# A helical minibinder against ribosome-binding factor A

A loop phenylalanine supplies an aromatic landmark at this site on ribosome-binding factor A, from the Terrabacteria group. Beside it run a threonine-bearing strand and a methionine-bearing helix, and the site extends to the target's C-terminal helix.

The target sequence: MSNMRSERVGQQMMQELMDIINNEVKDPRIGFLTITDVRVTSDLSQAKVFLTVLGSEKEREDTFKGLEKAKGFLKSEIGNRLSLRIVPELEFEYDESIEYGNKIEKMIQDLHKKD

The starting binder, 70 residues with two helices: EKEEKRMLEEMIRKILAKVARAYNLQVYMYKLAVKRGSKPSAAFHLFFVHFFGDLYDYYLRLYREVEAVN

Backbone model:
């Protein structure tokens, strides 16, 4: 394990961010989303938050706009809930990998054709 | 060939791990919503529990298909 503390903070952030976004952020642009991963740098300075949004591309864009607007509030709440003196800077990234099904099916077909 | 198969297996394995983490998060959030007595929140998270459960089964099927390639 390269850094157990950053992994624990990431897991805690995953749970707390989901709760805060669902229950304390009141921006109507934030759509039907869930967090798929939180990766925190070993020095705890940055946290990359991977998420997916169910719906149209516009709903995805609006969700990210709402999250960017709420970023300061989210950072402050994370600091309070986890009792962190220094709170990682949040970066939101869309997780396209869980939508790769059709691409993967095509790659499997290509493997059979080479066989 | 074998290298392409191995790379695809690794890609799907990473996706399965992400889906499993998302599933576990939704189970946690569902239980918390039930404890708090919040029926709308519980319904929201239960939807995602089923969504990620089905998604996991889907990608596991794809993984098995890759394993079967000679």
């Amino acid at each position: 394990m390269s850094n157990m503390r950053s992994e624990r903070v990431g897991q805690q952030m995953m749970q707390e961010l989901m709760d805060i976004i669902n229950n304390e952020v009141k921006d109507p642009r934030i759509g039907f989303l869930t967090i798929t991963d939180v990766r925190v740098t070993s020095d705890l300075s940055q946290a990359k938050v991977f998420l997916t949004v169910l719906g149209s591309e516009k709903e995805r864009e609006d969700t990210f706009k709402g999250l960017e607007k709420a970023k300061g509030f989210l950072k402050s709440e994370i600091g309070n809930r986890l009792s962190l003196r220094i709170v990682p800077e949040l970066e939101f990234e869309y997780d396209e990998s869980i939508e790769y099904g059709n691409k993967i099916e095509k790659m499997i077909q290509d493997l059979h054709k080479k066989d | 060939e074998k290298e392409e198969k191995r790379m695809l297996e690794e890609m799907i394995r990473k996706i399965l791990a992400k889906v499993a983490r998302a599933y576990n998060l939704q189970v946690y959030m569902y239980k918390l919503a039930v404890k708090r007595g919040s029926k709308p929140s519980a319904a929201f998270h239960l939807f995602f529990v089923h969504f990620f459960g089905d998604l996991y089964d889907y990608y596991l099927r794809l993984y098995r298909e890759v394993e079967a390639v000679n």

Every structure and outcome here is a computed prediction, with no experimental measurement of affinity behind it. Each step mutates the binder, starting from the best design so far, and is compared with that design.

## Step 1: Tyr for Ile15, Gln for Met29, Met for Phe51

Tyrosine in place of Ile15, glutamine in place of Met29 and methionine in place of Phe51 are predicted to diminish binding sharply. Originally, Ile15 lies against target Ser97 and Tyr100, Met29 against target Met18 and Asp19, and Phe51 against target Leu54. The variant cannot be placed reliably on the target, so the cause is unresolved. The starting design stays.

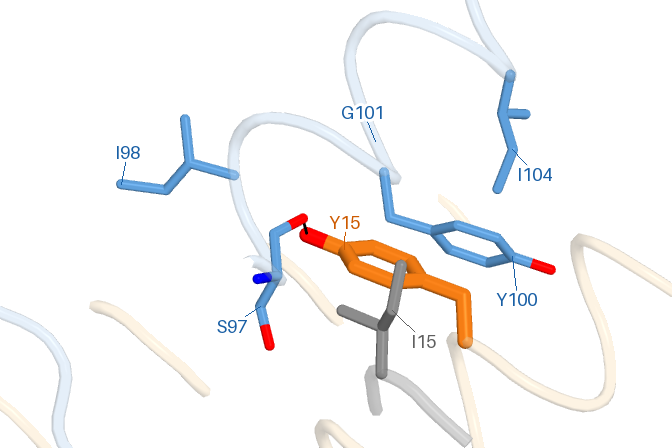
Tyrosine (orange, new) in place of Ile15 (gray, old), with target residues in blue, including Ser97 and Tyr100. These views use one predicted model apiece and draw its polar contacts as dashes; the discussion ignores those that don't recur across predictions.

## Step 2: Tyr for Ile12, Gln for Phe48, Leu for Val69

Computed binding goes down steeply with tyrosine in place of Ile12, glutamine in place of Phe48 and leucine in place of Val69. Ile12 and Val69 meet the target's C-terminal helix, while Phe48 covers target Phe32, Leu33, Thr34 and Leu54. A polar amide probably suits that largely hydrophobic patch poorly, but there is no dependable model of the variant complex to show it.

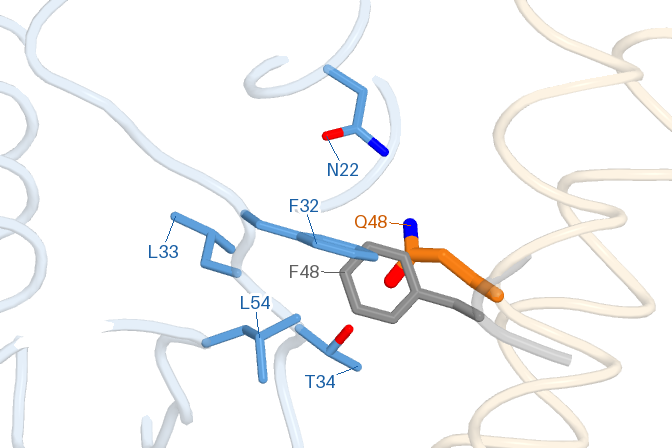
Glutamine in place of Phe48, near target Phe32, Leu33, Thr34 and Leu54.

## Step 3: His for Gln26

Histidine in place of Gln26 is predicted to boost binding. Both side chains hydrogen-bond to target Thr34, but the histidine ring also rests against target Met18. The benefit plausibly comes from adding packing while keeping the polar partner satisfied, even though binder Val69 loses touch with target His112. His26 is carried forward.

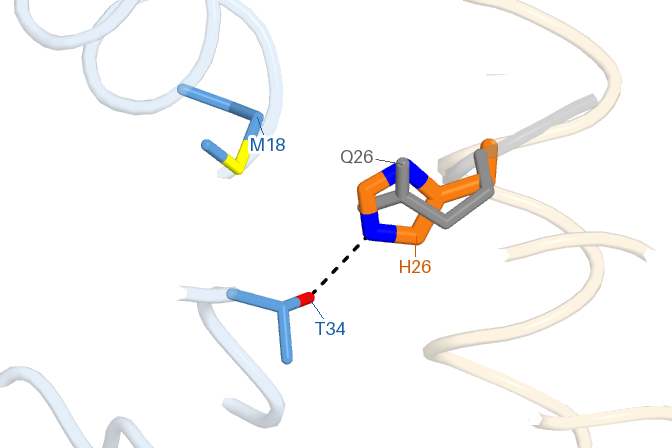
Histidine in place of Gln26, with target Met18 and Thr34.

## Step 4: Tyr for Leu25, Leu for Phe51, Trp for Leu62

The calculation strongly disfavors tyrosine in place of Leu25, leucine in place of Phe51 and tryptophan in place of Leu62. Leu25 nestles among target Met14, Gln15 and Met18, and Leu62 among target Ile104, Glu105 and Ile108. Larger rings might crowd either surface, although the variant's placement is too uncertain to tell.

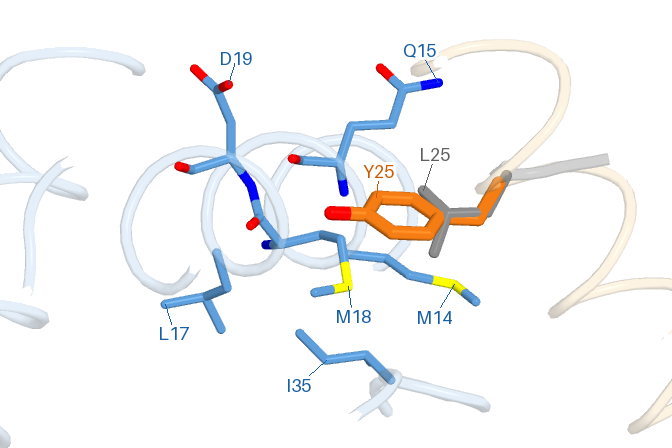
Tyrosine in place of Leu25, overlaid on the earlier design's pose beside target Met14, Gln15 and Met18.

## Step 5: Leu for Lys18, Thr for Ala22, Tyr for Ser41

With leucine in place of Lys18, threonine in place of Ala22 and tyrosine in place of Ser41, the design comes out far behind in the prediction. Leucine cannot reproduce the salt bridge from Lys18 to target Asp95. Ala22 and Ser41 only graze the target, and both gain bulk. No trustworthy complex emerges to separate these effects.

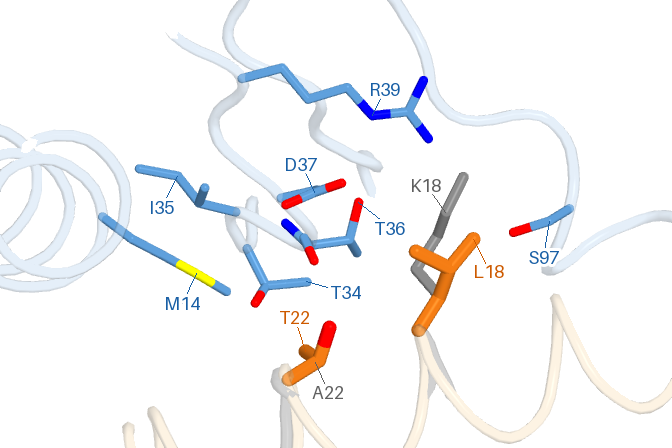
Leucine in place of Lys18 and threonine in place of Ala22, overlaid on the earlier design's pose near target Thr36, Arg39 and Ser97.

## Step 6: His for Lys18, Met for Phe47

Histidine in place of Lys18, paired with methionine in place of Phe47, is predicted to be damaging. His18 hydrogen-bonds to target Asp95 and Ser97 and avoids lysine's like-charge approach to target Arg39, but forfeits the salt bridge. Met47 fails to maintain the ring's contacts with target Phe32 and Leu54. Either loss could explain the result.

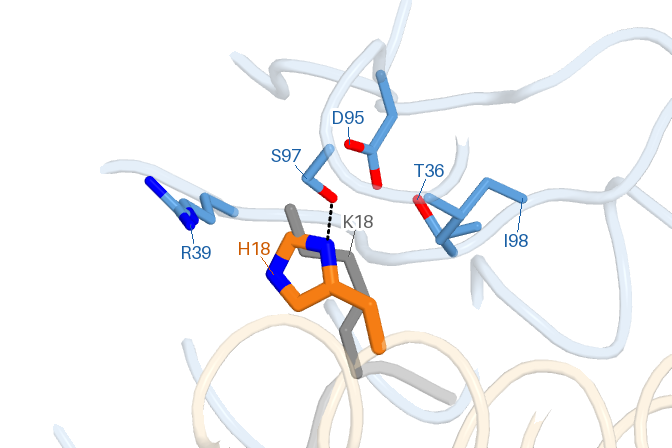
Histidine in place of Lys18, near target Arg39, Asp95 and Ser97.

## Step 7: Glu for Arg13, Phe for Leu25, Met for Phe48

Glutamate in place of Arg13, phenylalanine in place of Leu25 and methionine in place of Phe48 send computed binding down. Position 13 makes no lasting contact in either form. Phe25 loses target Met18, Met48 loses target Leu33, and binder Arg21 gives up its salt bridge to target Asp37. Both interface replacements are hydrophobic, which suggests that shape matters too.

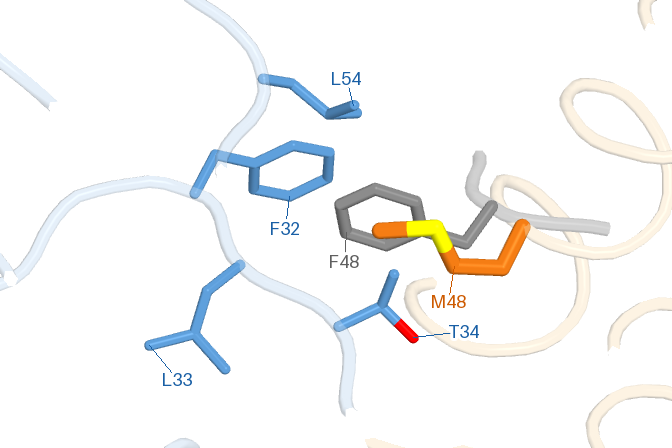
Methionine in place of Phe48, with target Phe32, Leu33, Thr34 and Leu54.

## Step 8: Trp for Leu25, His for Tyr58, Arg for Asn70

Tryptophan in place of Leu25, histidine in place of Tyr58 and arginine in place of Asn70 leave computed binding about level. Trp25 retains target Met14 and Met18 but releases Gln15. His58 merely brushes target Gly101 and Glu105, to which tyrosine hydrogen-bonds, and position 70 remains peripheral. The contacts do not explain why these losses cost so little. The mutations are not kept.

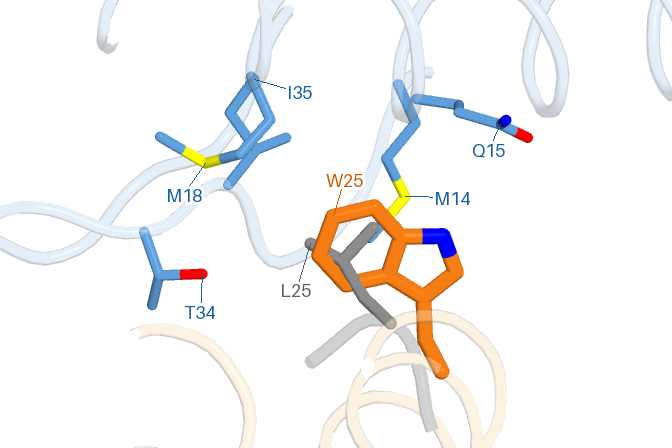
Tryptophan in place of Leu25, near target Met14, Gln15 and Met18.

## Step 9: His for Glu1, Lys for Arg21, Val for Ala22

The calculation favors histidine in place of Glu1, lysine in place of Arg21 and valine in place of Ala22. His1 removes a negative charge near target Asp115 and settles against that residue and target Lys114. Lys21 preserves the salt bridge to target Asp37 while reaching target Met14. Val22 meets target Thr36, which alanine hardly reaches.

Reduced repulsion and fuller packing may both contribute, and no mutation can be credited alone. All three enter the best design so far.

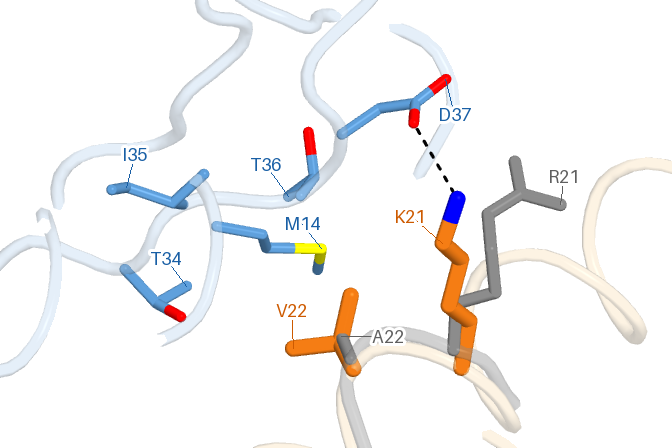
Lysine in place of Arg21 and valine in place of Ala22, near target Met14, Thr36 and Asp37.

## Step 10: Trp for Met11, Trp for Leu25, Leu for Phe52

Tryptophan in place of both Met11 and Leu25, with leucine in place of Phe52, comes out behind in the prediction. Trp11 adds contacts with target Tyr100 and Lys103, whereas Leu52 loses the ring's hold on target Thr34 and Ile98. Since Trp25 appears in the tolerated variant of step 8, suspicion leans toward positions 11 and 52.

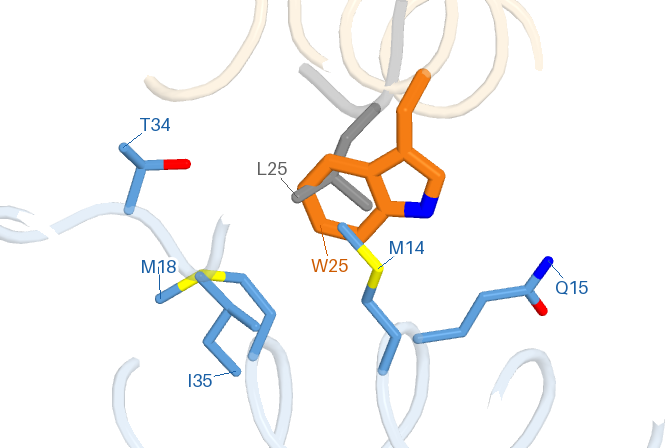
Tryptophan in place of Leu25, beside target Met14, Met18 and Ile35.

## Step 11: Pro for Leu8, Arg for Val19, Tyr for Phe51

Proline in place of Leu8, arginine in place of Val19 and tyrosine in place of Phe51 are predicted to be severely damaging. Pro8 loses leucine's packing against target Ile104, Met107 and Ile108, and lacks the backbone NH that helical hydrogen bonding needs. It is the likeliest cause, though Arg19 also brings a charge near hydrophobic target Ile98. Tyr51 still meets target Leu54.

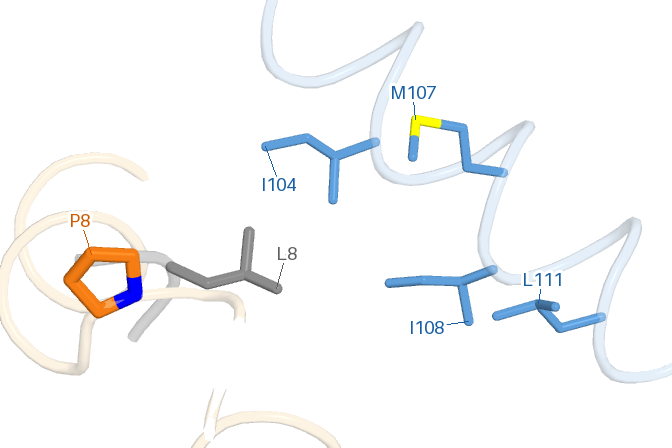
Proline in place of Leu8, with target Ile104, Met107, Ile108 and Leu111.

## Step 12: Tyr for Val22, Met for Phe48

Tyrosine in place of Val22 and methionine in place of Phe48 are heavily disfavored by the calculation. Met48 retains only target Leu54 from the ring's patch. Tyr22 spreads beyond target Thr36 to Thr34 and Ile98, while binder Lys18 loses its salt bridge to target Asp95. The bulky tyrosine may gain contacts at its neighbors' expense.

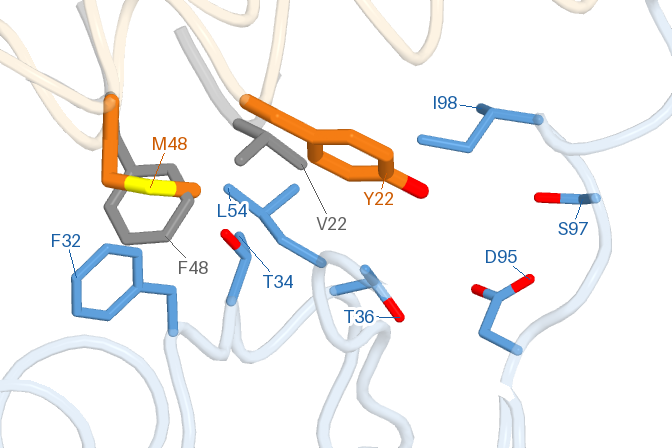
Tyrosine in place of Val22 and methionine in place of Phe48, near target Phe32, Thr36, Leu54 and Ile98.

## Step 13: Leu for Met29, Asn for Ser38

Computed binding goes up with leucine in place of Met29 and asparagine in place of Ser38. Leu29 keeps contact with target Asp19 and exchanges target Gln15 for the nonpolar Met18. In the binder's loop, Asn38 hydrogen-bonds to target Asn23, where the shorter serine has no stable partner. Either change could help, and both are carried forward.

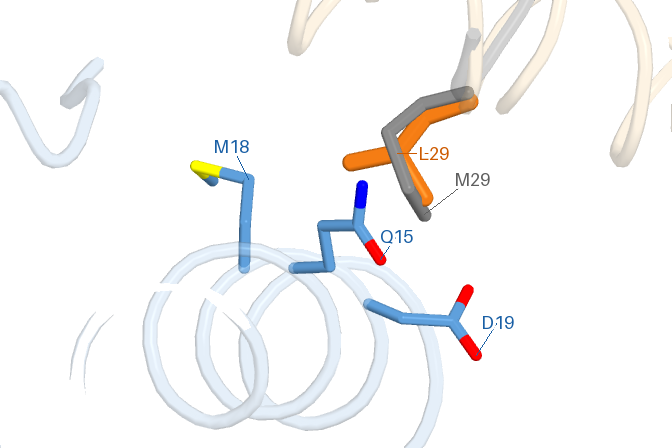
Leucine in place of Met29, with target Gln15, Met18 and Asp19.

## Step 14: Phe for His26

Phenylalanine in place of His26 is predicted to diminish binding greatly. The new ring lies against target Phe32 and Thr34, but leaves target Met18 and cannot hydrogen-bond to the threonine. Binder Asn38 and Ser41 lose their hydrogen bonds as well. Since glutamine and histidine both bond to target Thr34, this single mutation suggests that the position needs a polar group.

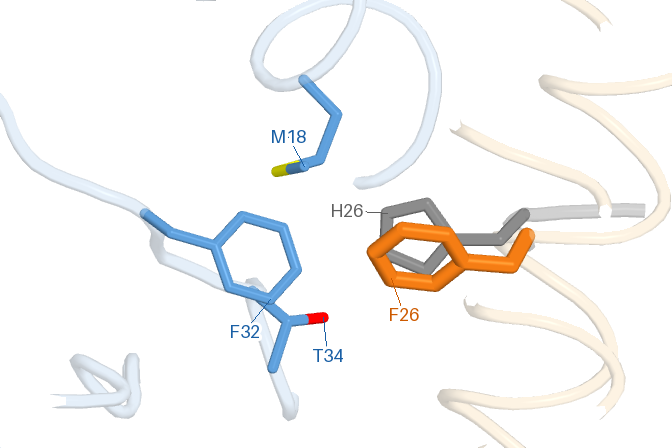
Phenylalanine in place of His26, with target Met18, Phe32 and Thr34.

## Step 15: Leu for Phe51

Leucine in place of Phe51 is predicted to be tolerated, with no clear gain. It still touches target Leu54, although binder Leu55 parts from target Ile98. Aromaticity seems dispensable here, which hints that the large drop in step 4 owes more to positions 25 or 62. Phe51 stays.

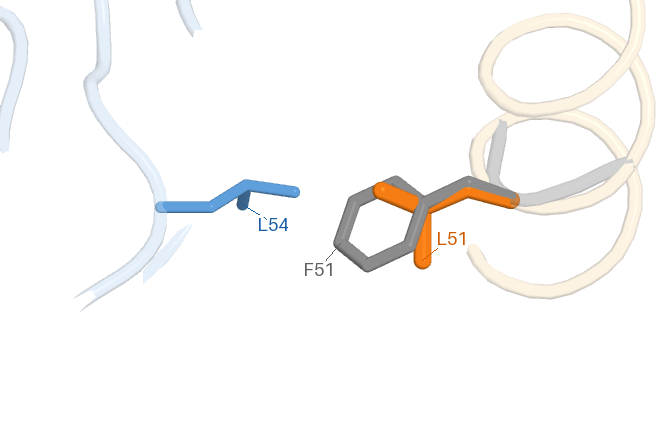
Leucine in place of Phe51, beside target Leu54.

## Step 16: Met for Glu65

Computed binding is essentially unchanged by methionine in place of Glu65. Both side chains lean on target Ile108, so glutamate's methylene groups may already supply the useful packing. The mutation is not retained.

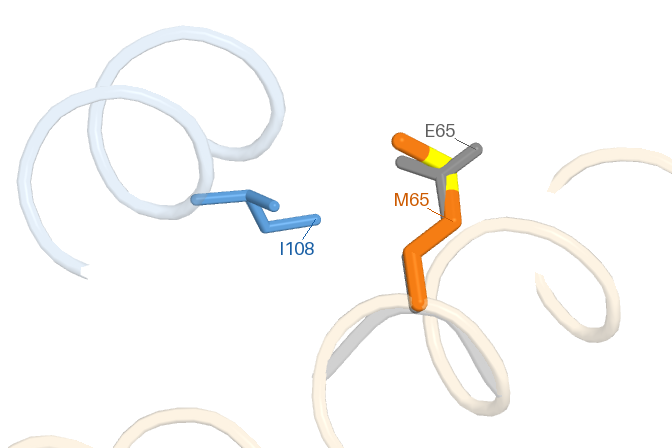
Methionine in place of Glu65, beside target Ile108.

## Step 17: Met for His1, Asn for Leu25, Lys for Phe48

The calculation disfavors methionine in place of His1, asparagine in place of Leu25 and lysine in place of Phe48. Position 1 shifts from target Asp115 to Lys114, and Asn25 loses target Met18. Lys48 hydrogen-bonds to target Thr34 and the Leu33 backbone but leaves target Leu54, while binder His26 loses its own bond to that threonine. The new polar contacts apparently fail to repay these losses.

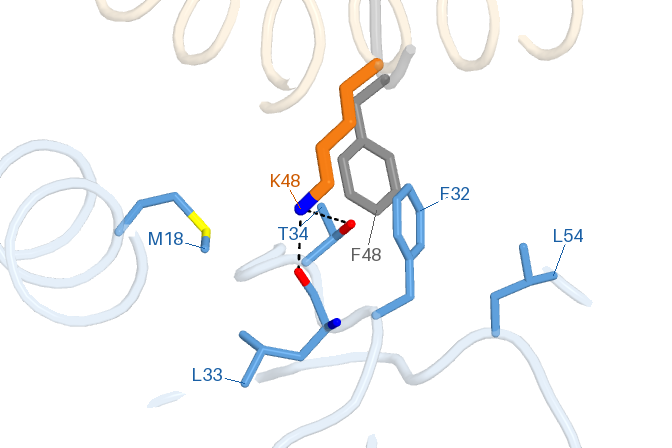
Lysine in place of Phe48, near target Phe32, Leu33, Thr34 and Leu54.

## The resulting design

The best design overall is that of step 13, which comes out far ahead of the start in the prediction and has a confidently modelled interface. Its mutations give it His1, Lys21, Val22, His26, Leu29 and Asn38.

Its sequence: HKEEKRMLEEMIRKILAKVAKVYNLHVYLYKLAVKRGNKPSAAFHLFFVHFFGDLYDYYLRLYREVEAVN

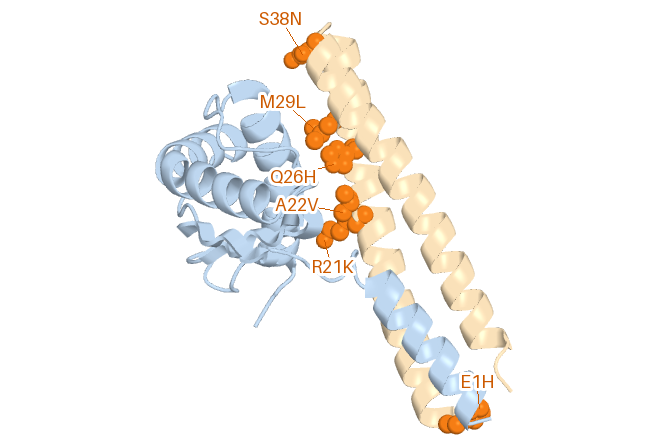
The final complex, with the target pale blue, the binder pale orange and side chains that differ from the start as orange spheres.

## What this target wants from a binder

The predictions favor a side chain at binder position 26 that both hydrogen-bonds to target Thr34 and lies against target Met18. Histidine outranks glutamine and far outranks phenylalanine. This is the clearest preference because single mutations support it, whereas most others rest on combined mutations.

Around target Phe32 and Leu54, the favored designs keep binder Phe47 and Phe48, with Phe52 nearby. They present Leu25 and Leu29 to the target's methionine-bearing helix and a compact Val22 to its strand. Hydrophobic binder residues, including Leu8, Ile12 and Leu62, line the target's C-terminal helix. Binder Lys18 and Lys21 complement target Asp95 and Asp37, and binder Asn38 offers an amide to target Asn23.

There is predicted latitude for leucine at binder position 51 and methionine at 65. The calculations argue against removing the hydrogen bond at 26 and, less directly, against replacing the phenylalanines at 47, 48 and 52, losing the positive charge at 18, placing a bulky ring at 22 or putting proline in the helix at 8.